The target is a DUF4430 domain-containing protein from Lactobacillaceae.

Target sequence: MFTIHRDISWRDNDTVFDVSKRYFQKNDIAYFSQPVNGYPYFNNISNLADSTGSRGWIYTVDCKQPTVPSSAVSVKGKSVVQWIYTAFAN

Starting nanobody, numbered sequentially: EVQLQASGGGFVQPGGSLRLSCAASGSLSGFIFMGWFRQAPGKEREFVSAIGLSGSGDSYYADSVKGRFTISRDNSKNTVYLQMNSLRAEDTATYYCAPGLHPYYEEVYAYWGQGTQVTVSS

This is the structural model for those sequences.
């Protein structure tokens, strides 16, 4: 689980993906991503990959779970991003 | 390049059943879900169901279809099925299948093929 607080590096046109990537880079956290339809998507964080379609990384923004990829959510007016490795909600 | 073929649509009375098939030709490399989405005229495409493509991958359902629809895959893992029971008029739509990176995020599904029409009418 990662908790990422807004800092001075965040820009209004950053996505949740953008700020998360910078956080992982700054803290030497391994990650992999791949694009689909122009949306970059984390498929591995901290050597934890999506496991055969059962578990993976979910994210929240200000304690609310969005219904779209993190690369489609602006951080404008937002303060906290969380990443949680868990079973996908059914 | 992956090619997807959805089939099995048709006309059915309310309460009836249909089984949709989604066959992939080629590699699904990088994708870990197969999903079904549907679009009725004048509405946005909506999530129906998804299944993990390897191992003990789980099945996922929209609330509106839970208990009525069942997603499955065969032992070859080349074909995914959607068994639709207790069909209602509101299930009328074009049904699409696609591979994806997340059970619910339509934005990370790709290679959208032709849909198959399902019409539920008296």
């Amino acid at each position: 689980m990662f908790t990422i607080h807004r800092d001075i590096s965040w820009r209004d046109n950053d996505t949740v993906f953008d700020v998360s990537k910078r956080y992982f880079q700054k803290n030497d956290i391994a990650y992999f991503s791949q694009p689909v339809n122009g949306y970059p998507y984390f498929n591995n964080i901290s050597n934890l990959a999506d496991s055969t379609g059962s578990r993976g990384w979910i994210y929240t923004v200000d304690c609310k779970q969005p219904t779209v990829p993190s690369s489609a959510v602006s951080v404008k007016g937002k303060s906290v991003v969380q990443w949680i490795y868990t079973a996908f909600a059914n | 390049e992956v090619q997807l073929q959805a089939s099995g649509g048709g006309f059915v009375q309310p309460g009836g059943s249909l089984r949709l098939s989604c066959a992939a030709s080629g590699s699904l490399s990088g994708f870990i879900f197969m999903g079904w989405f549907r679009q009725a005229p004048g509405k946005e495409r909506e999530f129906v169901s998804a299944i993990g493509l390897s191992g003990s991958g789980d099945s996922y359902y929209a609330d509106s279809v839970k208990g009525r629809f069942t997603i499955s895959r065969d032992n070859s893992k080349n074909t995914v099925y959607l068994q639709m029971n207790s069909l209602r008029a509101e299930d009328t739509a074009t049904y699409y299948c696609a591979p994806g990176l997340h059970p619910y995020y339509e934005e990370v599904y790709a290679y959208w093929g032709q849909g198959t029409q399902v019409t539920v009418s008296s």

Every structure described here, and every gain, loss or tie, is computed rather than measured.

Step 1. Binder Gly57 in CDR2 grazes target Thr52 and Ser54, while binder Tyr104 in CDR3 rests on target Ala89 and hydrogen-bonds to its backbone. Does p.Gly57Asn + p.Tyr104Phe make a weaker binder than the incumbent, the best design so far?

Prediction: Yes, weaker. Asn57 finds no lasting contact, and binder Phe31 leaves target Val36. Phe104 still meets Ala89 but lacks the hydroxyl for the hydrogen bond. That loss may matter, though neither mutation is isolated.

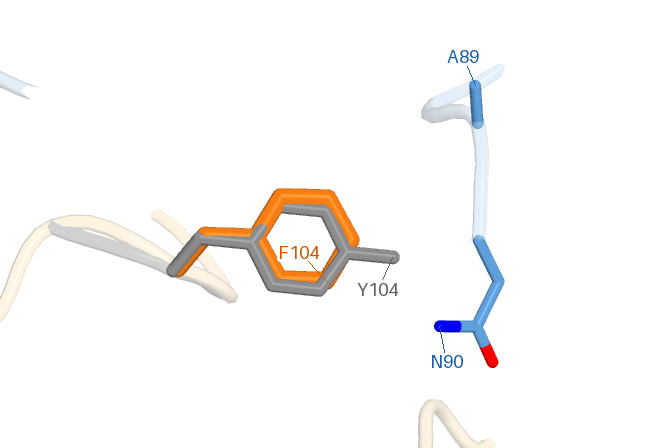
Binder p.Tyr104Phe beside target Ala89 and Asn90, with the old side chain gray, the new one orange and target residues blue. Throughout, dashed lines are the polar contacts of just the one model drawn; only those that persist from model to model count as bonds in the text.

Step 2. Binder Gly30 in CDR1 brushes target Gln34. Binder Leu101 in CDR3 lies against target Gln34, Val36 and Tyr41, with a backbone hydrogen bond to Tyr41. Does p.Gly30Ala + p.Leu101Asn help or hurt?

Prediction: It hurts badly, leaving no reliable pose. Polar asparagine may suit leucine's largely hydrophobic patch poorly, but the alanine could also contribute.

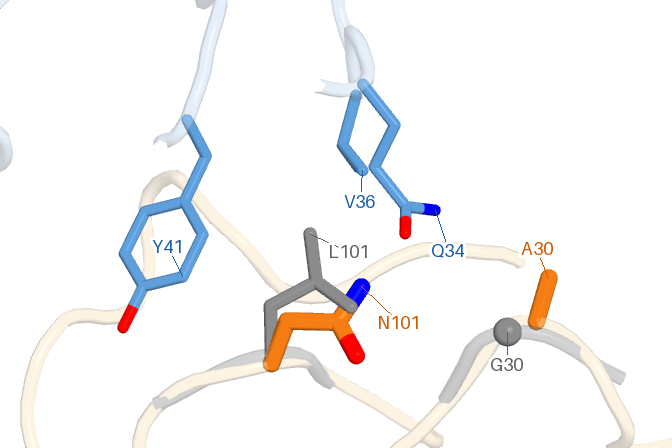
Binder p.Gly30Ala + p.Leu101Asn overlaid on the earlier pose, near target Gln34, Val36 and Tyr41.

Step 3. Binder Tyr105 in CDR3 spans target Tyr41, Thr67, Val68 and Pro69. Is p.Tyr105Asp something I'd regret ordering, binding-wise?

Prediction: Probably; binding gets much worse, and the binder cannot be placed with confidence. A short, charged side chain presumably cannot replace a broad ring on this mostly nonpolar surface.

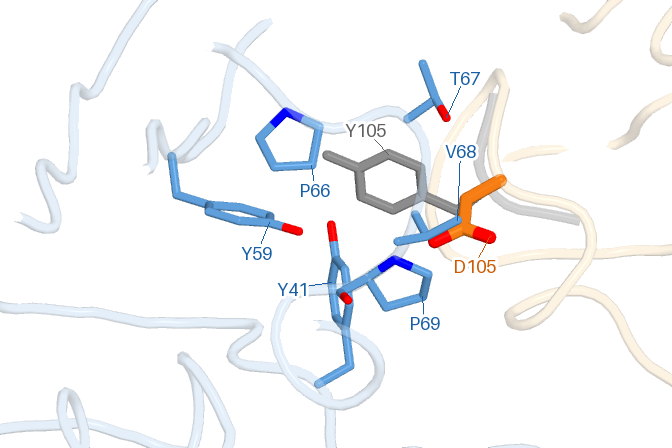
Binder p.Tyr105Asp overlaid on the earlier pose, near target Tyr41, Thr67, Val68 and Pro69.

Step 4. Binder Ile32 in CDR1 sits against target Asp50. Is the p.Ile32Tyr variant a stronger or weaker binder than the incumbent?

Prediction: Neither, about on par, so Ile32 stays. Tyrosine reaches target Asp50 and Ser51. Binder Ser54 and Asp58 gain hydrogen bonds to the backbones of target Thr52 and Gly53, respectively, while binder Phe31 loses target Val36. The ring apparently fits without a net benefit.

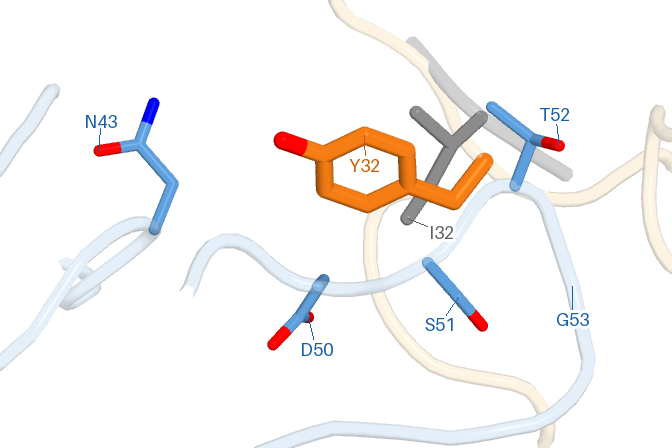
Binder p.Ile32Tyr beside target Asp50, Ser51, Thr52 and Gly53.

Step 5. Binder Ser59 in CDR2 hydrogen-bonds through its backbone to target Asn90. Is the p.Ser59Leu variant predicted to bind more strongly?

Prediction: No, it appears to bind more weakly. The backbone bond survives and binder Val108 picks up target Val36, so the contacts don't explain the decline.

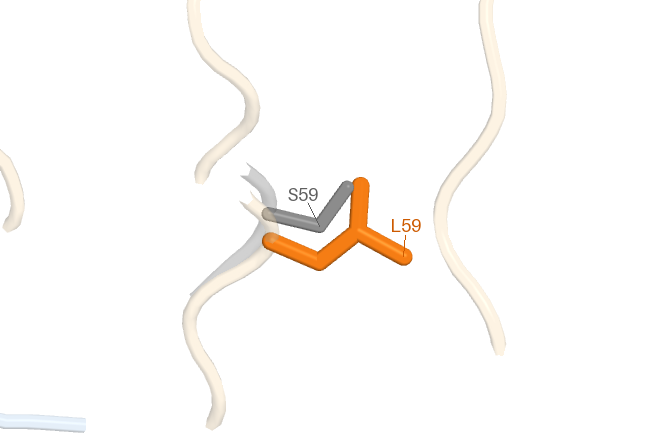
Binder p.Ser59Leu, with no target residue near enough to draw.

Step 6. Binder Ser54 in CDR2 only skims target Thr52, as binder Ala110 in CDR3 does target Val36 and Asn37. How does p.Ser54Tyr + p.Ala110Leu fare against the incumbent?

Prediction: It fares far worse, with no dependable pose. Both mutations add bulk at the rim of the interface, and either could crowd it.

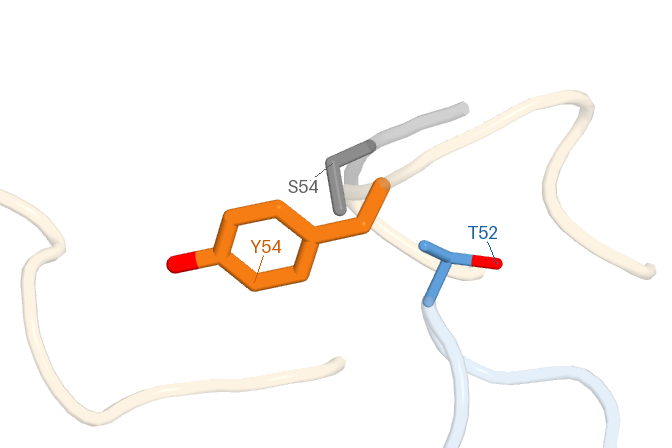
Binder p.Ser54Tyr overlaid on the earlier pose, near target Thr52.

Step 7. Binder Gly30 makes only glancing contact with target Gln34. Does p.Gly30Asn weaken binding?

Prediction: Yes, greatly, and no convincing complex emerges. CDR1 may need glycine's small size or backbone freedom here, which would also fit the alanine-containing variant of step 2.

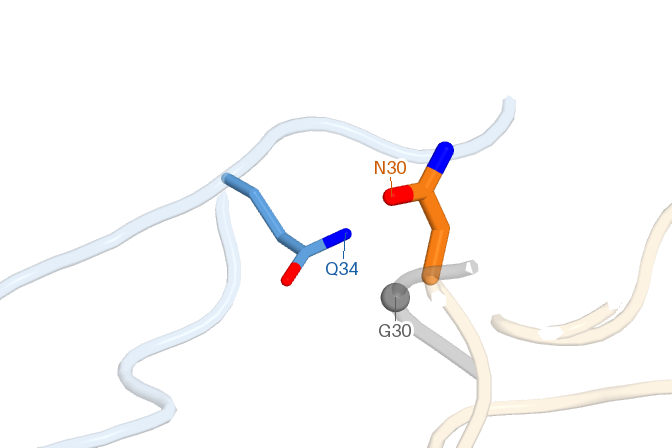
Binder p.Gly30Asn overlaid on the earlier pose, near target Gln34.

Step 8. Binder Leu101 nestles among target Gln34, Val36 and Tyr41. Does p.Leu101His help or hurt?

Prediction: It hurts severely, and the binder's position becomes uncertain. A flat, polar ring probably fills this patch less well than a branched hydrocarbon.

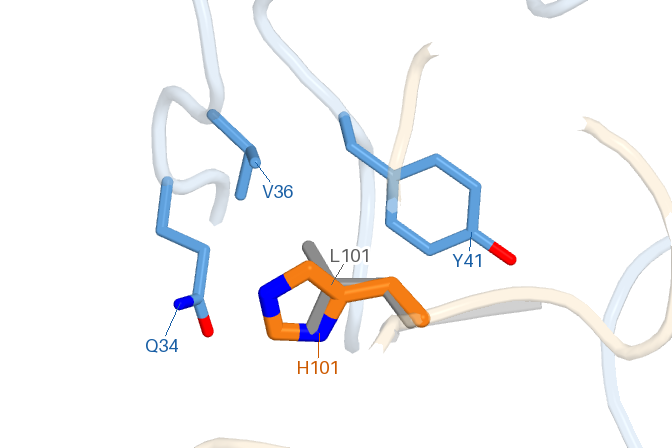
Binder p.Leu101His overlaid on the earlier pose, near target Gln34, Val36 and Tyr41.

Step 9. Binder Leu101 touches those same target residues, with its backbone bonded to Tyr41. Would I regret ordering p.Leu101Met?

Prediction: Probably; binding gets worse, though less so than with histidine. Methionine keeps Gln34, Tyr41 and the backbone bond but misses Val36. Binder Val108 now meets target Val36, and binder Tyr105 loses target Tyr41. Hydrophobicity seems to preserve the pose, while leucine's branching gives the better fit.

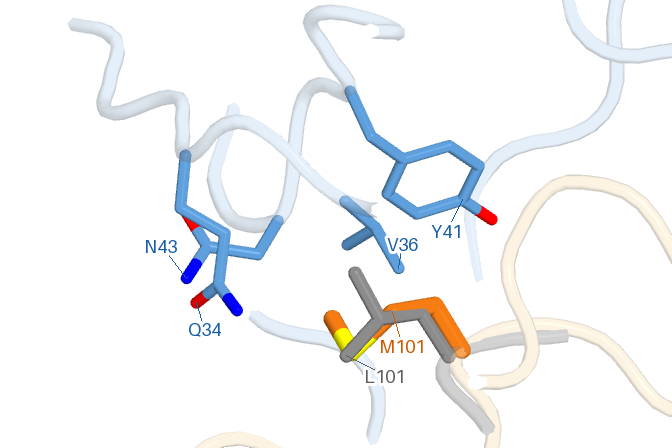
Binder p.Leu101Met beside target Gln34, Val36, Tyr41 and Asn43.

Step 10. Binder Ile32 leans on target Asp50. Is the p.Ile32Val variant stronger or weaker than the incumbent?

Prediction: Stronger, and it becomes the incumbent. Valine, one carbon smaller, still touches Asp50, while binder Phe31 loses target Val36. The contacts don't account for the gain, and since tyrosine is tolerated, simple crowding is an unlikely explanation.

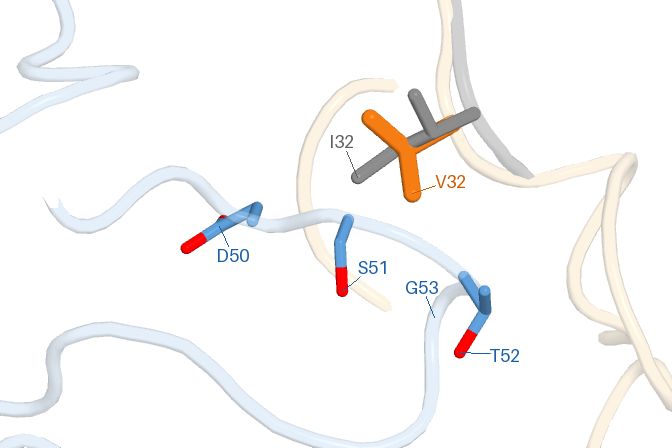
Binder p.Ile32Val beside target Asp50, Ser51, Thr52 and Gly53.

Step 11. Binder Val32 now abuts target Asp50. Is the p.Val32Glu variant predicted to bind more strongly?

Prediction: No, it appears to bind far more weakly, without a trustworthy pose. Repulsion between two carboxylates is a likely cause, as uncharged isoleucine, tyrosine and valine are all accommodated.

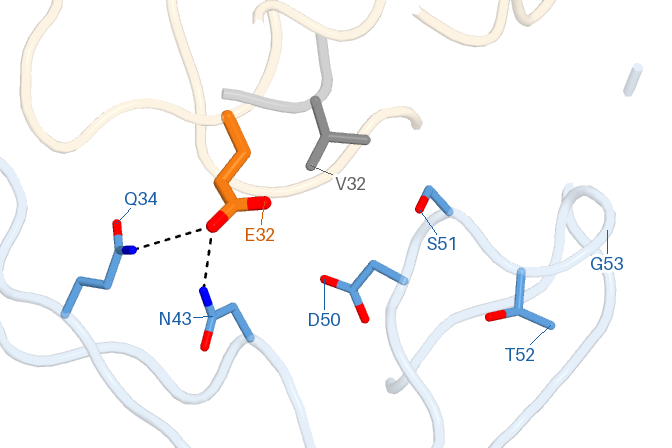
Binder p.Val32Glu near target Asp50, Ser51, Thr52 and Gly53.

Step 12. Binder Asp58 in CDR2 touches and hydrogen-bonds to target Ser54. Binder Glu107 in CDR3 lies on target Tyr39, Val68 and Pro69, its backbone bonded to target Asn37. How does p.Asp58Pro + p.Glu107Leu fare against the incumbent?

Prediction: It fares better, and both mutations join Val32 in the new incumbent. Pro58 gives up the hydrogen bond but rests on target Gly53 and Ser54. Leu107 retains glutamate's contacts, and binder Gly30 gains a backbone hydrogen bond to target Gln34. Leucine plausibly suits its nonpolar neighbors better than a charge does, and proline may stiffen CDR2, but their contributions cannot be separated.

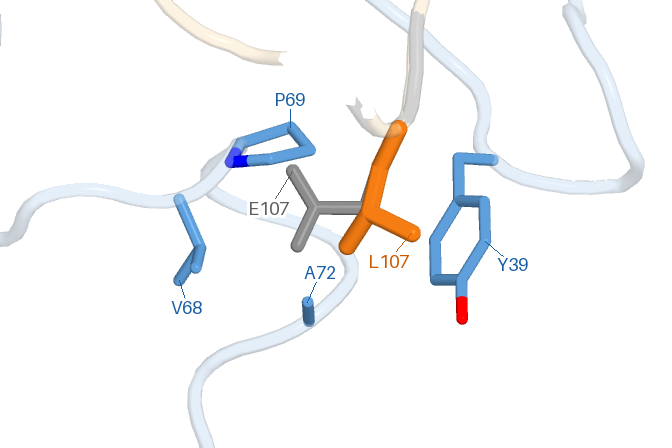
Binder p.Glu107Leu beside target Tyr39, Val68, Pro69 and Ala72.

Step 13. In CDR3, binder Pro103 contacts target Phe88, and binder Tyr104 touches target Ala89 and hydrogen-bonds to its backbone. Does p.Pro103Tyr + p.Tyr104His make a weaker binder?

Prediction: Yes, much weaker, with no credible placement. Removing proline may loosen the loop, and the shorter histidine may not reach Ala89; either could be responsible.

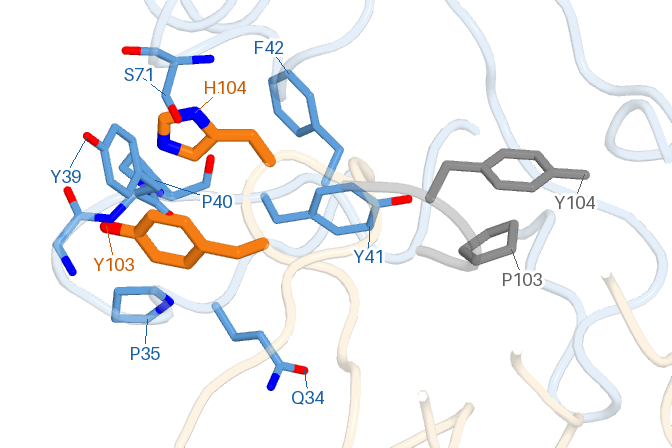
Binder p.Pro103Tyr + p.Tyr104His overlaid on the earlier pose, near target Gln34, Tyr39, Pro40 and Tyr41.

Step 14. Binder Tyr109 in CDR3 hydrogen-bonds to target Asn37 through its backbone. Does p.Tyr109Phe help or hurt?

Prediction: It hurts a great deal. That bond remains, but the pose shifts and binder Gly30 loses its bond to target Gln34. The hydroxyl has no evident partner on the target, so it may instead support the binder's own loop shape.

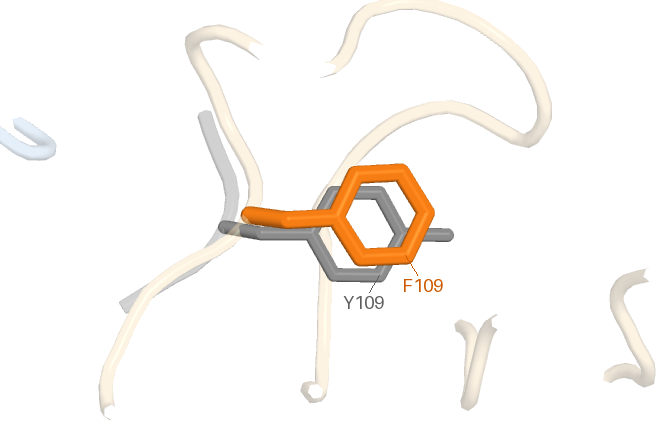
Binder p.Tyr109Phe, with no target residue close enough to show.

Step 15. Binder Ser54 now hydrogen-bonds to the backbone of target Ser51, and binder Val108 in CDR3 sits on target Tyr41 and Pro69. Is p.Ser54Trp + p.Val108Glu an order I'd regret?

Prediction: Probably; binding gets far worse, and the pose is unresolved. Tryptophan replaces a small hydrogen-bond donor with a bulky ring, and glutamate brings charge to a nonpolar patch. Either might be enough.

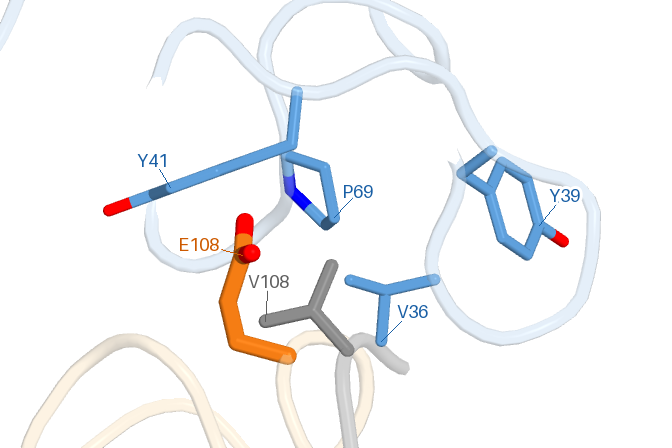
Binder p.Val108Glu near target Val36, Tyr39, Tyr41 and Pro69.

Step 16. Binder Leu107 covers target Tyr39, Val68 and Pro69, with a backbone bond to target Asn37. Is the p.Leu107Ile variant stronger or weaker than the incumbent?

Prediction: Much weaker. Isoleucine loses Val68 while keeping the other contacts, and binder Gly30 and Ser54 lose their hydrogen bonds to target Gln34 and Ser51. Branching next to the backbone may limit its reach, since both leucine and glutamate get to Val68.

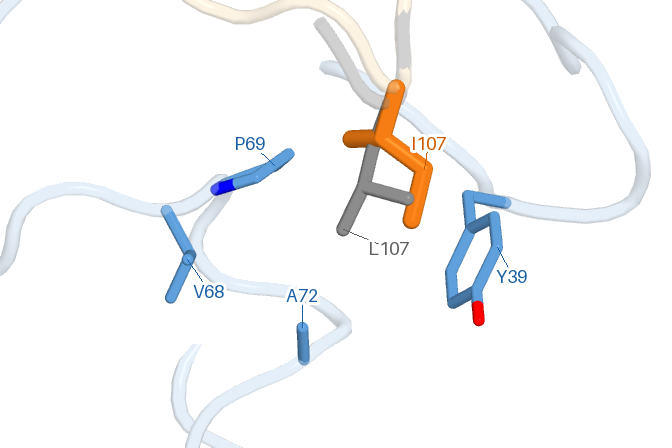
Binder p.Leu107Ile beside target Tyr39, Val68, Pro69 and Ala72.

The best design overall carries p.Ile32Val + p.Asp58Pro + p.Glu107Leu. It is predicted to bind far better than the starting nanobody, with moderate confidence in the modelled interface.

Final sequence: EVQLQASGGGFVQPGGSLRLSCAASGSLSGFVFMGWFRQAPGKEREFVSAIGLSGSGPSYYADSVKGRFTISRDNSKNTVYLQMNSLRAEDTATYYCAPGLHPYYELVYAYWGQGTQVTVSS

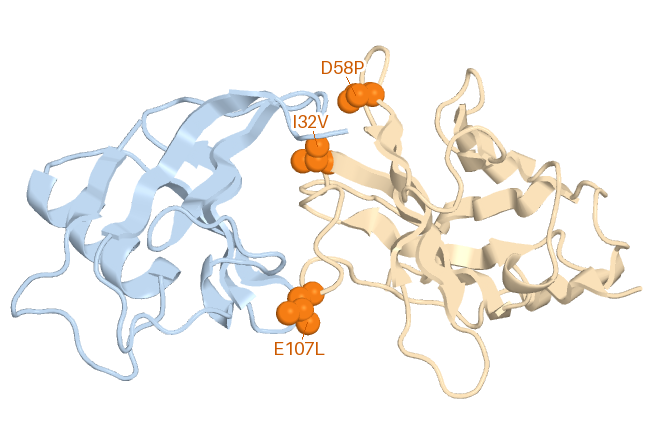
The final complex, with the target pale blue, the binder pale orange and side chains that differ from the start as orange spheres.

The predictions favor a CDR3 with closely fitting hydrophobic side chains: Leu101 on target Gln34, Val36 and Tyr41, Tyr105 on target Thr67 through Pro69, and Leu107 on target Tyr39, Val68 and Pro69. They also favor Tyr109, perhaps for loop shape, and Gly30 and an uncharged residue at 32, preferably valine, in CDR1. Ser59 is preferred to leucine.

Support for binder Ser54, Pro58, Pro103, Tyr104 and Val108 comes only from paired mutations. Binder Phe33, Tyr60, Lys66 and His102 engage the target's Phe88 to Asn90 stretch but are never varied.

The predictions argue against acidic residues facing target Asp50 or the nonpolar surface under binder position 105, polar residues at binder position 101, and possibly bulk at binder position 54. Even conservative swaps at binder positions 101, 107 and 109 lower predicted binding, so this target appears to need the right shape as well as the right chemistry.